Student: What are we starting from?

Tutor: A 91-residue minibinder and its target, a protein-glutamate O-methyltransferase from Alphaproteobacteria. All structures and effects on binding here come from computation, not from experiment.

Student: Here is the target sequence: MSEISQRIIADLLFARTGQQLAENRRWRIQTALAGLLRERGISKLDELVCLLAEDPTDTLAQDVVEALLNNETYFFRDRLMFDLLASEVLPDLAAKRSACRRLSIWSAGCSTGQEALSLAMIFADQPEVWQGWRIDILGTDISAKAIDAARRGCYSQFEIQRGLGVTQMLDWFEETGEGWKPRRELSRRLRFERRNVLDAPPDPGRFDLVLCRNVLLYFDRSYRERGFGRLAQAVASDGWLMIGAGESASGHTGAFAPACDTSGLYRRAPASDRQAAGGRRHGA

And here is the starting binder: GPFDYDALLEEVKNSPEPLETAIRILEEILEFVKRVDDAEEDRKILEFLDKLAPVVEAEKEAAAGKSPEQYYLAVKANMLRFHIEYIIENR

A model of the two together, with the target as the first chain:
């Protein structure tokens, strides 16, 4: 019974998000749902599945999916990747877009907004470069709760202190009665929408930079390939893609080429290279 | 008895909408087992559910990566099968 219940719950997650909970990780379902079970007075997973069967509004199904989603994030997560963005990506874009002085950036899988705000702070901390630029940052996530939190933009003392130096915290955030909120200079550059990365991108071909970190690794191979296809539709022909440090586009798509020796940073591949299968250049 | 299980299985297999048909049938059976505790009928229901399972699984696999909506209907059918089995096993 409980093994069957775990499989049904994993299938629900896949149905709603495309994310695959690997068989060797399904034992973690009980821990992930412990809070939901306590709040609802449910003693075991078998009873949860029975309640799901009879829920005509799918409200419980949505709550289960939200509890299973991996939403961990913090300001400047994986600092090396932000250093590469500042040293490799942004100087390139500053040169390429100097005539129009506009950047469009997509934080795909933005969680509660810390990634998008980290990007905004990089621009705000360099006014000598970015003064007079229009910089638009779109954050999207499949989790409605994460997007609601990102739109509120209110961070606890614990959350604000994770990843930020004291100078950045005081420069760009104000303490309120509800927590810490970004100053208008940061928040005016951001918009947040609920969106599945597997759906058509919001502005095809218009993004100078797309970040999709710690998202596609949770998908099965078929959905991961679809996800990379959607990112390729979104990124400008001379734009950039950043994925998580432990992830790779190799073997999942021919649309992106590695941009440097460090993993996680990509450019759109030239059309002639997109047909090169197997990952080998020569020796066959 | 209250159901012709062979006919119900064929109805699912021949339906242009097999998952929707399976769900309707499973909801009817669920309402029956909630009201009626009959060991012989329970045995027939369990045999039907065993024969239905591979039909639902085939539809689930066909929908994977193609139709999230159809995939979810298969998940719903499996939730209903589980609920019926849970009631019977805990009598």
């Amino acid at each position: 019974m409980s093994e069957i219940s775990q499989r049904i719950i994993a299938d629900l997650l896949f149905a709603r998000t495309g994310q695959q909970l690997a068989e060797n990780r399904r034992w973690r379902i009980q821990t992930a749902l412990a809070g939901l079970l306590r709040e609802r007075g449910i003693s075991k997973l078998d009873e949860l599945v029975c309640l799901l069967a009879e829920d005509p509004t799918d409200t419980l199904a949505q709550d289960v999916v939200e509890a299973l989603l991996n939403n961990e994030t913090y300001f400047f997560r994986d600092r090396l990747m932000f250093d590469l963005l500042a040293s490799e990506v942004l100087p390139d874009l500053a040169a390429k877009r100097s005539a129009c002085r506009r950047l469009s950036i997509w934080s795909a899988g933005c969680s509660t907004g810390q990634e998008a705000l980290s990007l905004a702070m990089i621009f705000a901390d360099q006014p000598e470069v970015w003064q007079g630029w229009r910089i638009d940052i779109l954050g999207t996530d499949i989790s409605a709760k994460a997007i609601d939190a990102a739109r509120r933009g209110c961070y606890s003392q614990f959350e604000i202190q994770r990843g930020l130096g004291v100078t950045q915290m005081l420069d760009w955030f104000e303490e309120t009665g509800e927590g810490w909120k970004p100053r208008r200079e940061l928040s005016r550059r951001l918009r947040f929408e609920r969106r599945n990365v597997l759906d058509a991108p919001p502005d095809p071909g218009r993004f100078d930079l797309v970040l999709c970190r710690n998202v596609l690794l949770y998908f099965d191979r078929s959905y991961r390939e679809r996800g990379f296809g959607r990112l390729a539709q979104a990124v400008a022909s001379d734009g950039w893609l950043m994925i998580g440090a432990g992830e790779s586009a190799s073997g999942h798509t021919g649309a992106f080429a590695p941009a440097c020796d460090t993993s996680g940073l990509y450019r759109r591949a030239p059309a002639s290279d997109r047909q090169a299968a197997g990952g080998r250049r020569h020796g066959a | 008895g209250p159901f012709d299980y062979d006919a119900l299985l064929e109805e699912v297999k021949n339906s242009p909408e097999p998952l929707e048909t399976a769900i309707r049938i499973l909801e009817e059976i669920l309402e029956f087992v909630k009201r009626v505790d009959d060991a012989e009928e329970d045995r027939k229901i369990l045999e039907f559910l065993d024969k239905l399972a591979p039909v639902v699984e085939a539809e689930k696999e066909a929908a994977a990566g193609k139709s999230p909506e159809q995939y979810y209907l298969a998940v719903k059918a499996n939730m209903l099968r589980f609920h019926i089995e849970y009631i019977i096993e805990n009598r």

How do they sit together?

Tutor: The binder's fourth helix makes most of the contact. Its Y71, Y72, V75 and N78 lie along a target helix bearing I8, D11, L12, F14 and A15. Binder M79 and F82 bridge from there to the target's stretch from D46 to E54, which also meets binder K76, L80, H83 and Y86. From other helices, binder K34 and K60 form salt bridges with target E54 and D11, respectively. This design is our initial reference, and a variant replaces it only by improving on it.

Student: What does E85L do, in the fourth helix?

Tutor: It is computed to be neutral. The glutamate has no persistent contact with the target, while leucine rests against the target's M1. A chain end is often mobile, so covering it may be worth little. The reference keeps E85.

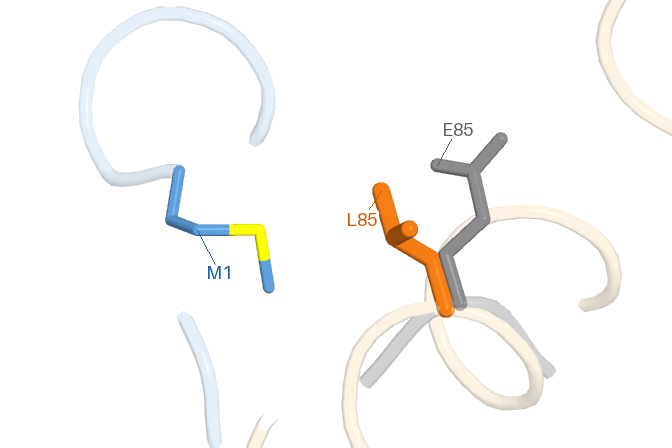
E85L is shown near target M1, with the old side chain in gray, the new one in orange and the target in blue. Dashes in these pictures mark polar contacts in a single prediction; some don't hold up in repeat predictions, and the text doesn't count them.

Student: And L80M, in the same helix?

Tutor: The predicted binding hardly changes. Leucine sits against target A53, whereas methionine only grazes it, and binder K76 loses its hydrogen bond to the A53 backbone. These small losses appear tolerable, but nothing is gained, so L80 stays.

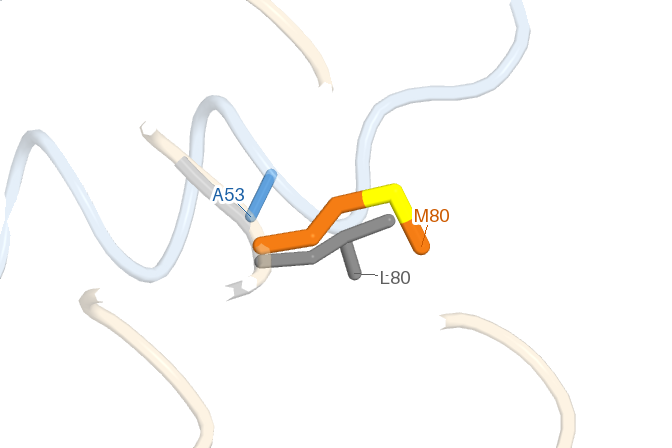
L80M is shown with target A53.

Student: How does V75E fare?

Tutor: That substitution is computed to be unfavorable. Valine lies against target D11 and L12. Glutamate keeps both contacts and reaches I8, but brings its negative charge close to that of D11, and the repulsion is a likely cause. Neighbors shift too: binder Y72 trades its packing on target L12 and D58 for R16, and binder K76 loses its hydrogen bond to the target's L52 backbone. V75 remains.

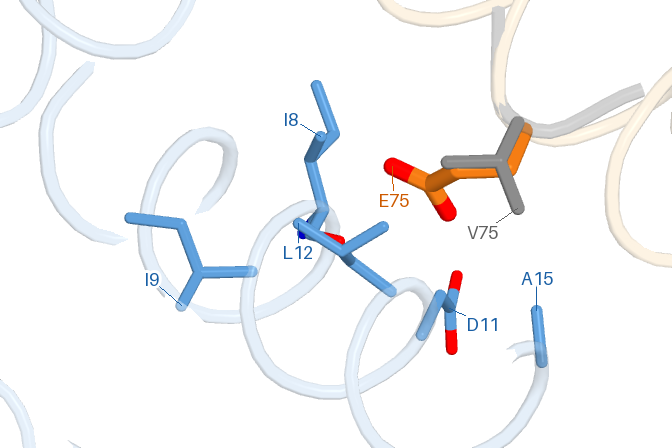
V75E is shown among target I8, I9, D11, L12 and A15.

Student: What about H83N?

Tutor: This one is computed to be favorable, and it becomes the reference. Histidine touches target C50, A53 and E54 and hydrogen-bonds to E54. Asparagine keeps that bond, still fits against C50 and A53, and adds a hydrogen bond to the C50 backbone. Its compact amide seems well suited to serving two polar partners at once.

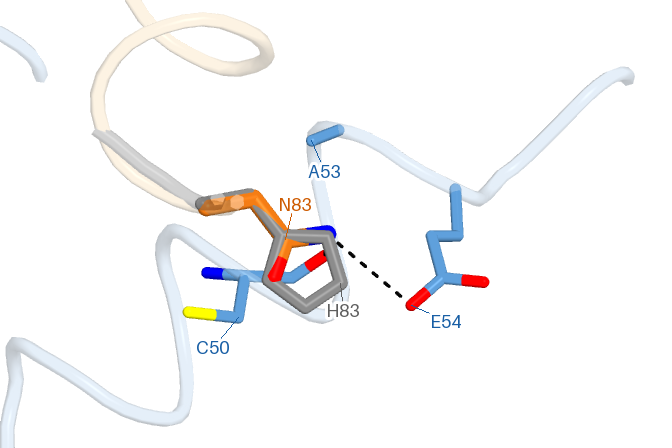
H83N is shown with target C50, A53 and E54.

Student: Suppose that position then changes by N83T?

Tutor: The effect is computed to be unfavorable. Threonine retains only the contact with target C50, giving up A53 and both hydrogen bonds. It is small and polar too, but its hydroxyl probably cannot reach as far as the amide. We keep N83.

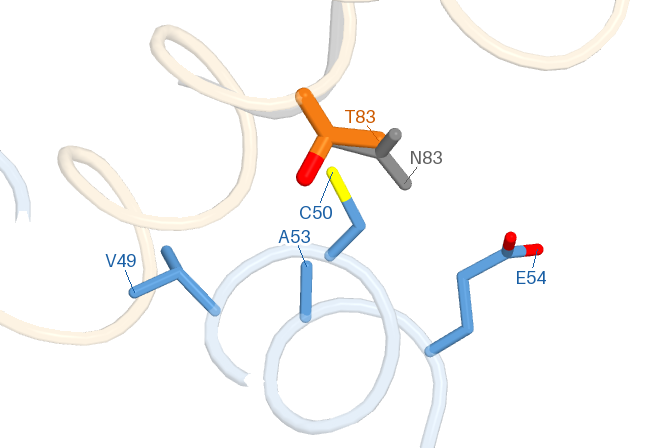
N83T is shown beside target V49, C50, A53 and E54.

Student: What happens with Y71I?

Tutor: It is computed to be strongly unfavorable. The tyrosine hydrogen-bonds to target D11 and lies across D11, F14 and A15. With isoleucine, no reliable binding arrangement emerges, so there are no new contacts to describe. Isoleucine lacks both the broad ring and the hydroxyl, and either loss could matter. Y71 stays.

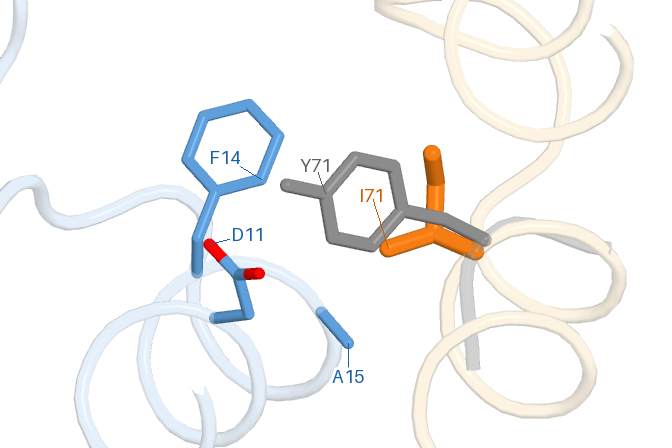
Y71I is shown with target D11, F14 and A15, with the variant laid onto the earlier design's pose.

Student: How about G65A, in the loop before the fourth helix?

Tutor: The prediction is essentially unchanged. The glycine backbone hydrogen-bonds to target Y223. Alanine only brushes that residue, and the backbone of binder A64 takes over the bond. One interaction apparently replaces another, and the reference keeps its glycine.

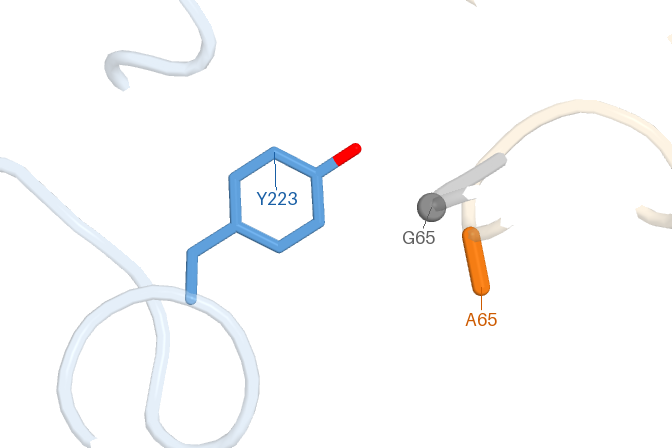
G65A is shown next to target Y223.

Student: And G65Y?

Tutor: That is computed to be favorable, so the reference now carries Y65 along with N83. In place of glycine's backbone bond to target Y223, tyrosine nestles against F14, D220, S222 and Y223. It also hydrogen-bonds to D220, and its backbone bonds to target R226. A large ring with a polar tip plausibly covers a patch that glycine and alanine are too small to fill.

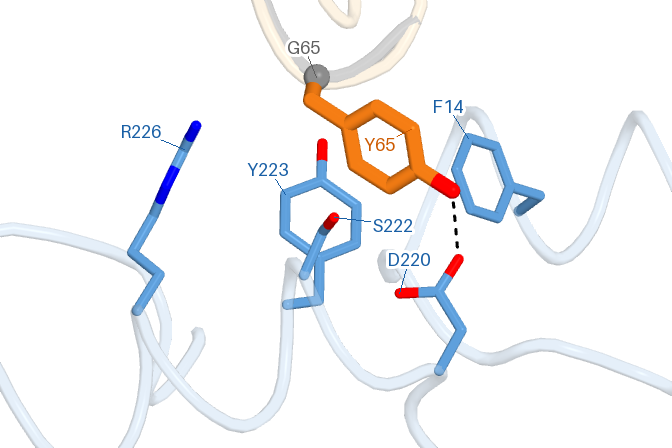
G65Y is shown among target F14, D220, S222, Y223 and R226.

Student: What does Y71K give?

Tutor: A result computed to be very unfavorable. The tyrosine's contacts with target D11, F14 and A15 vanish, the lysine finds no lasting partner, and the binder adopts a different pose. Lysine could in principle pair with D11, but does not here. Together with isoleucine, this suggests that the site depends on tyrosine's combination of flat surface and hydrogen bonding. Y71 is retained.

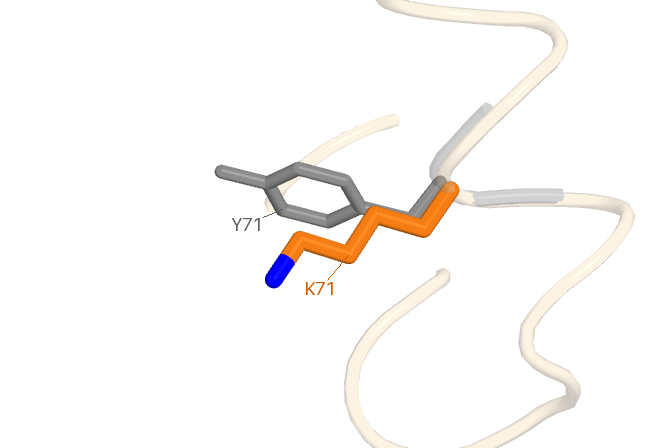
Y71K is shown with the old binder laid onto the new pose, where no target residue is close enough to be drawn.

Student: How does K60Y, in the third helix, compare?

Tutor: It is computed to be unfavorable by a wide margin. Lysine forms a salt bridge with target D11, and tyrosine replaces that with an uncharged hydrogen bond. Binder Y65 also loses its contact with target F14 and its backbone bond to R226. The cost may reflect both the missing charge and the disturbed loop, though this design cannot separate them. The reference keeps K60.

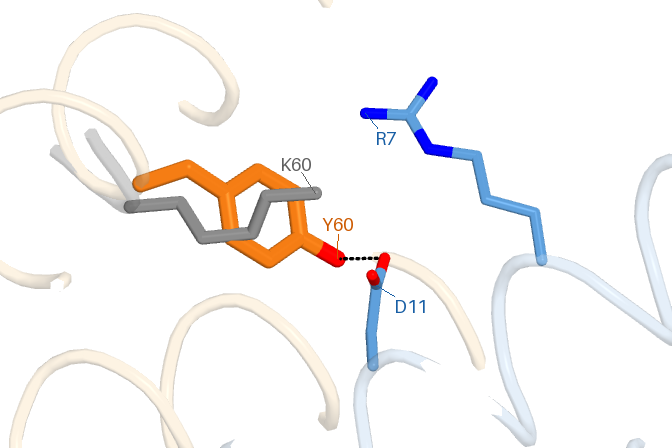
K60Y is shown with target R7 and D11.

Student: What about K34R, in the second helix?

Tutor: That comes out neutral in the computation. Arginine preserves the salt bridge with target E54 and also packs against it. Meanwhile binder L30 loses contact with E54, and binder E31 no longer holds its negative charge near it. Either positive side chain seems adequate, and K34 stays.

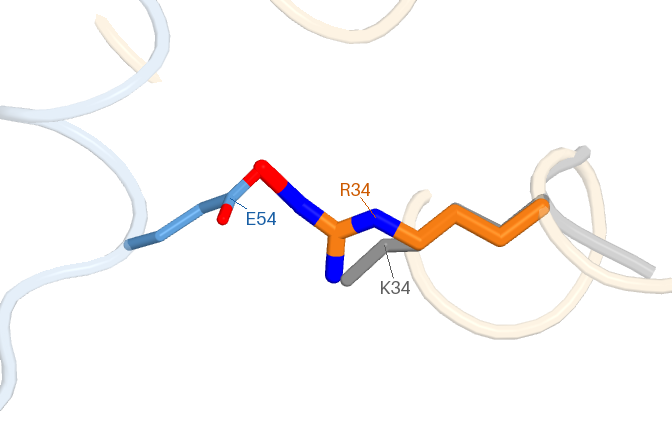
K34R is shown with target E54.

Student: What is the effect of N83F?

Tutor: Phenylalanine there is computed to be highly unfavorable. It touches target C50, A53 and E54, but cannot make either of asparagine's side-chain hydrogen bonds. Farther off, binder Y65 loses its backbone bond to target R226. Histidine also brings a ring here, but can still bond to E54, so the likely problem is nonpolar bulk against polar groups. N83 remains.

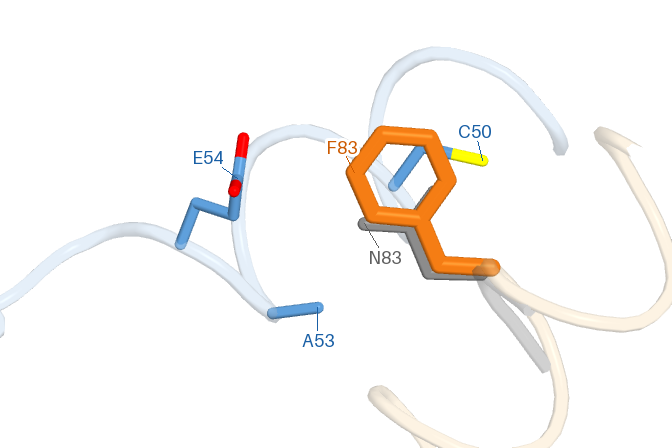
N83F is shown against target C50, A53 and E54.

Student: And V75N?

Tutor: It is computed to make little difference. Asparagine gives up valine's contact with target L12, stays against D11 and gains a hydrogen bond to the I8 backbone. Polarity is thus tolerated here, which points to glutamate's charge, and perhaps its length, as the earlier problem. The reference keeps V75.

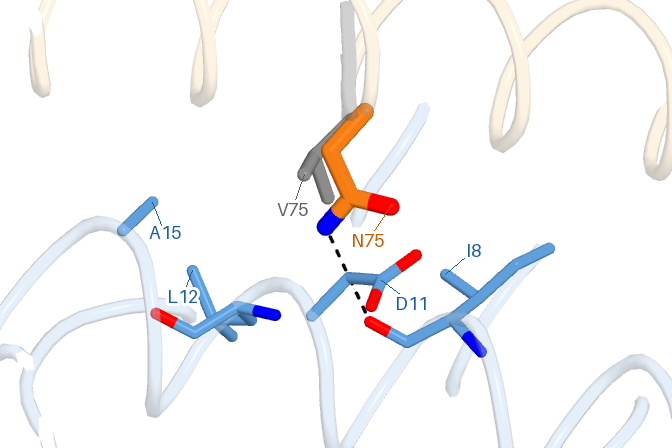
V75N is shown among target I8, D11, L12 and A15.

Student: What does D37R do, in a binder loop?

Tutor: Despite the reversed charge, the computed effect is neutral. Neither side chain holds a steady contact with the target. Binder N83 does lose its bond to the target's C50 backbone, for no evident reason, which cautions against crediting that bond alone for asparagine's advantage. D37 stays.

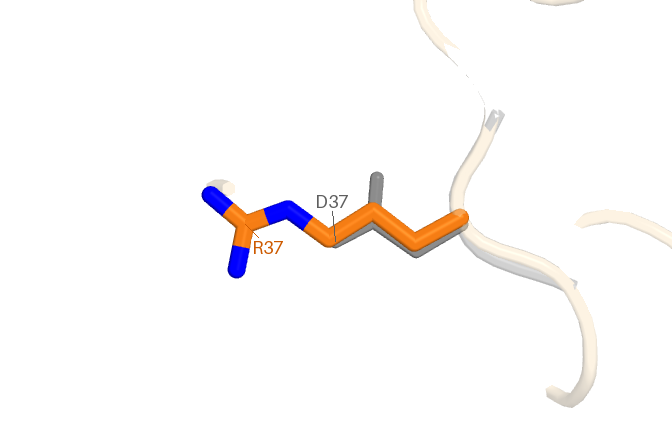
D37R is shown with no target residue close enough to be drawn.

Student: Which design is best overall?

Tutor: The one with G65Y/H83N. It is computed to be far more favorable than the start, and its interface is predicted with confidence.

Its sequence is: GPFDYDALLEEVKNSPEPLETAIRILEEILEFVKRVDDAEEDRKILEFLDKLAPVVEAEKEAAAYKSPEQYYLAVKANMLRFNIEYIIENR

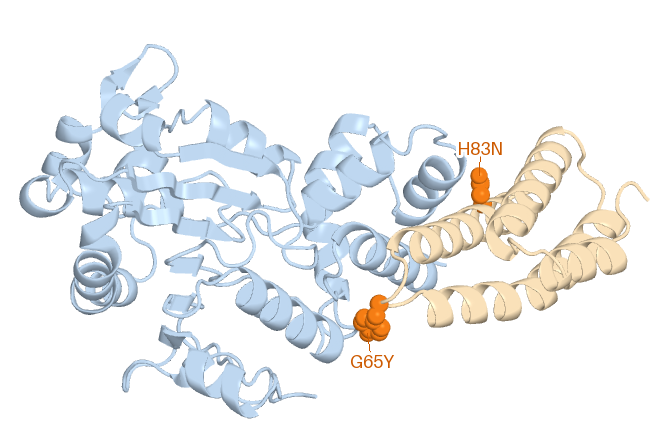
The final complex is shown with the target in pale blue, the binder in pale orange and the side chains that differ from the start as orange spheres.

Student: So what does this target want from a binder?

Tutor: The predictions favor a helix laid across the target's I8, L12, V49 and A53. Binder M79 and F82 supply much of the nonpolar contact, with Y72 and K76 adding hydrogen bonds, although none of these four is varied here.

Around target D11, the predictions favor tyrosine at binder position 71, lysine at 60 and a compact, uncharged residue at 75. Binder position 83 does best with a small amide facing target C50 and E54, and position 65 with a tyrosine spanning target F14 and the patch around Y223. Lysine or arginine serves at binder position 34, while the substitutions at 37, 80 and 85 offer no predicted gain.

The changes to avoid are placing a negative charge beside target D11, giving up binder Y71 or the K60 salt bridge, and putting a side chain at binder position 83 that cannot make the amide's hydrogen bonds.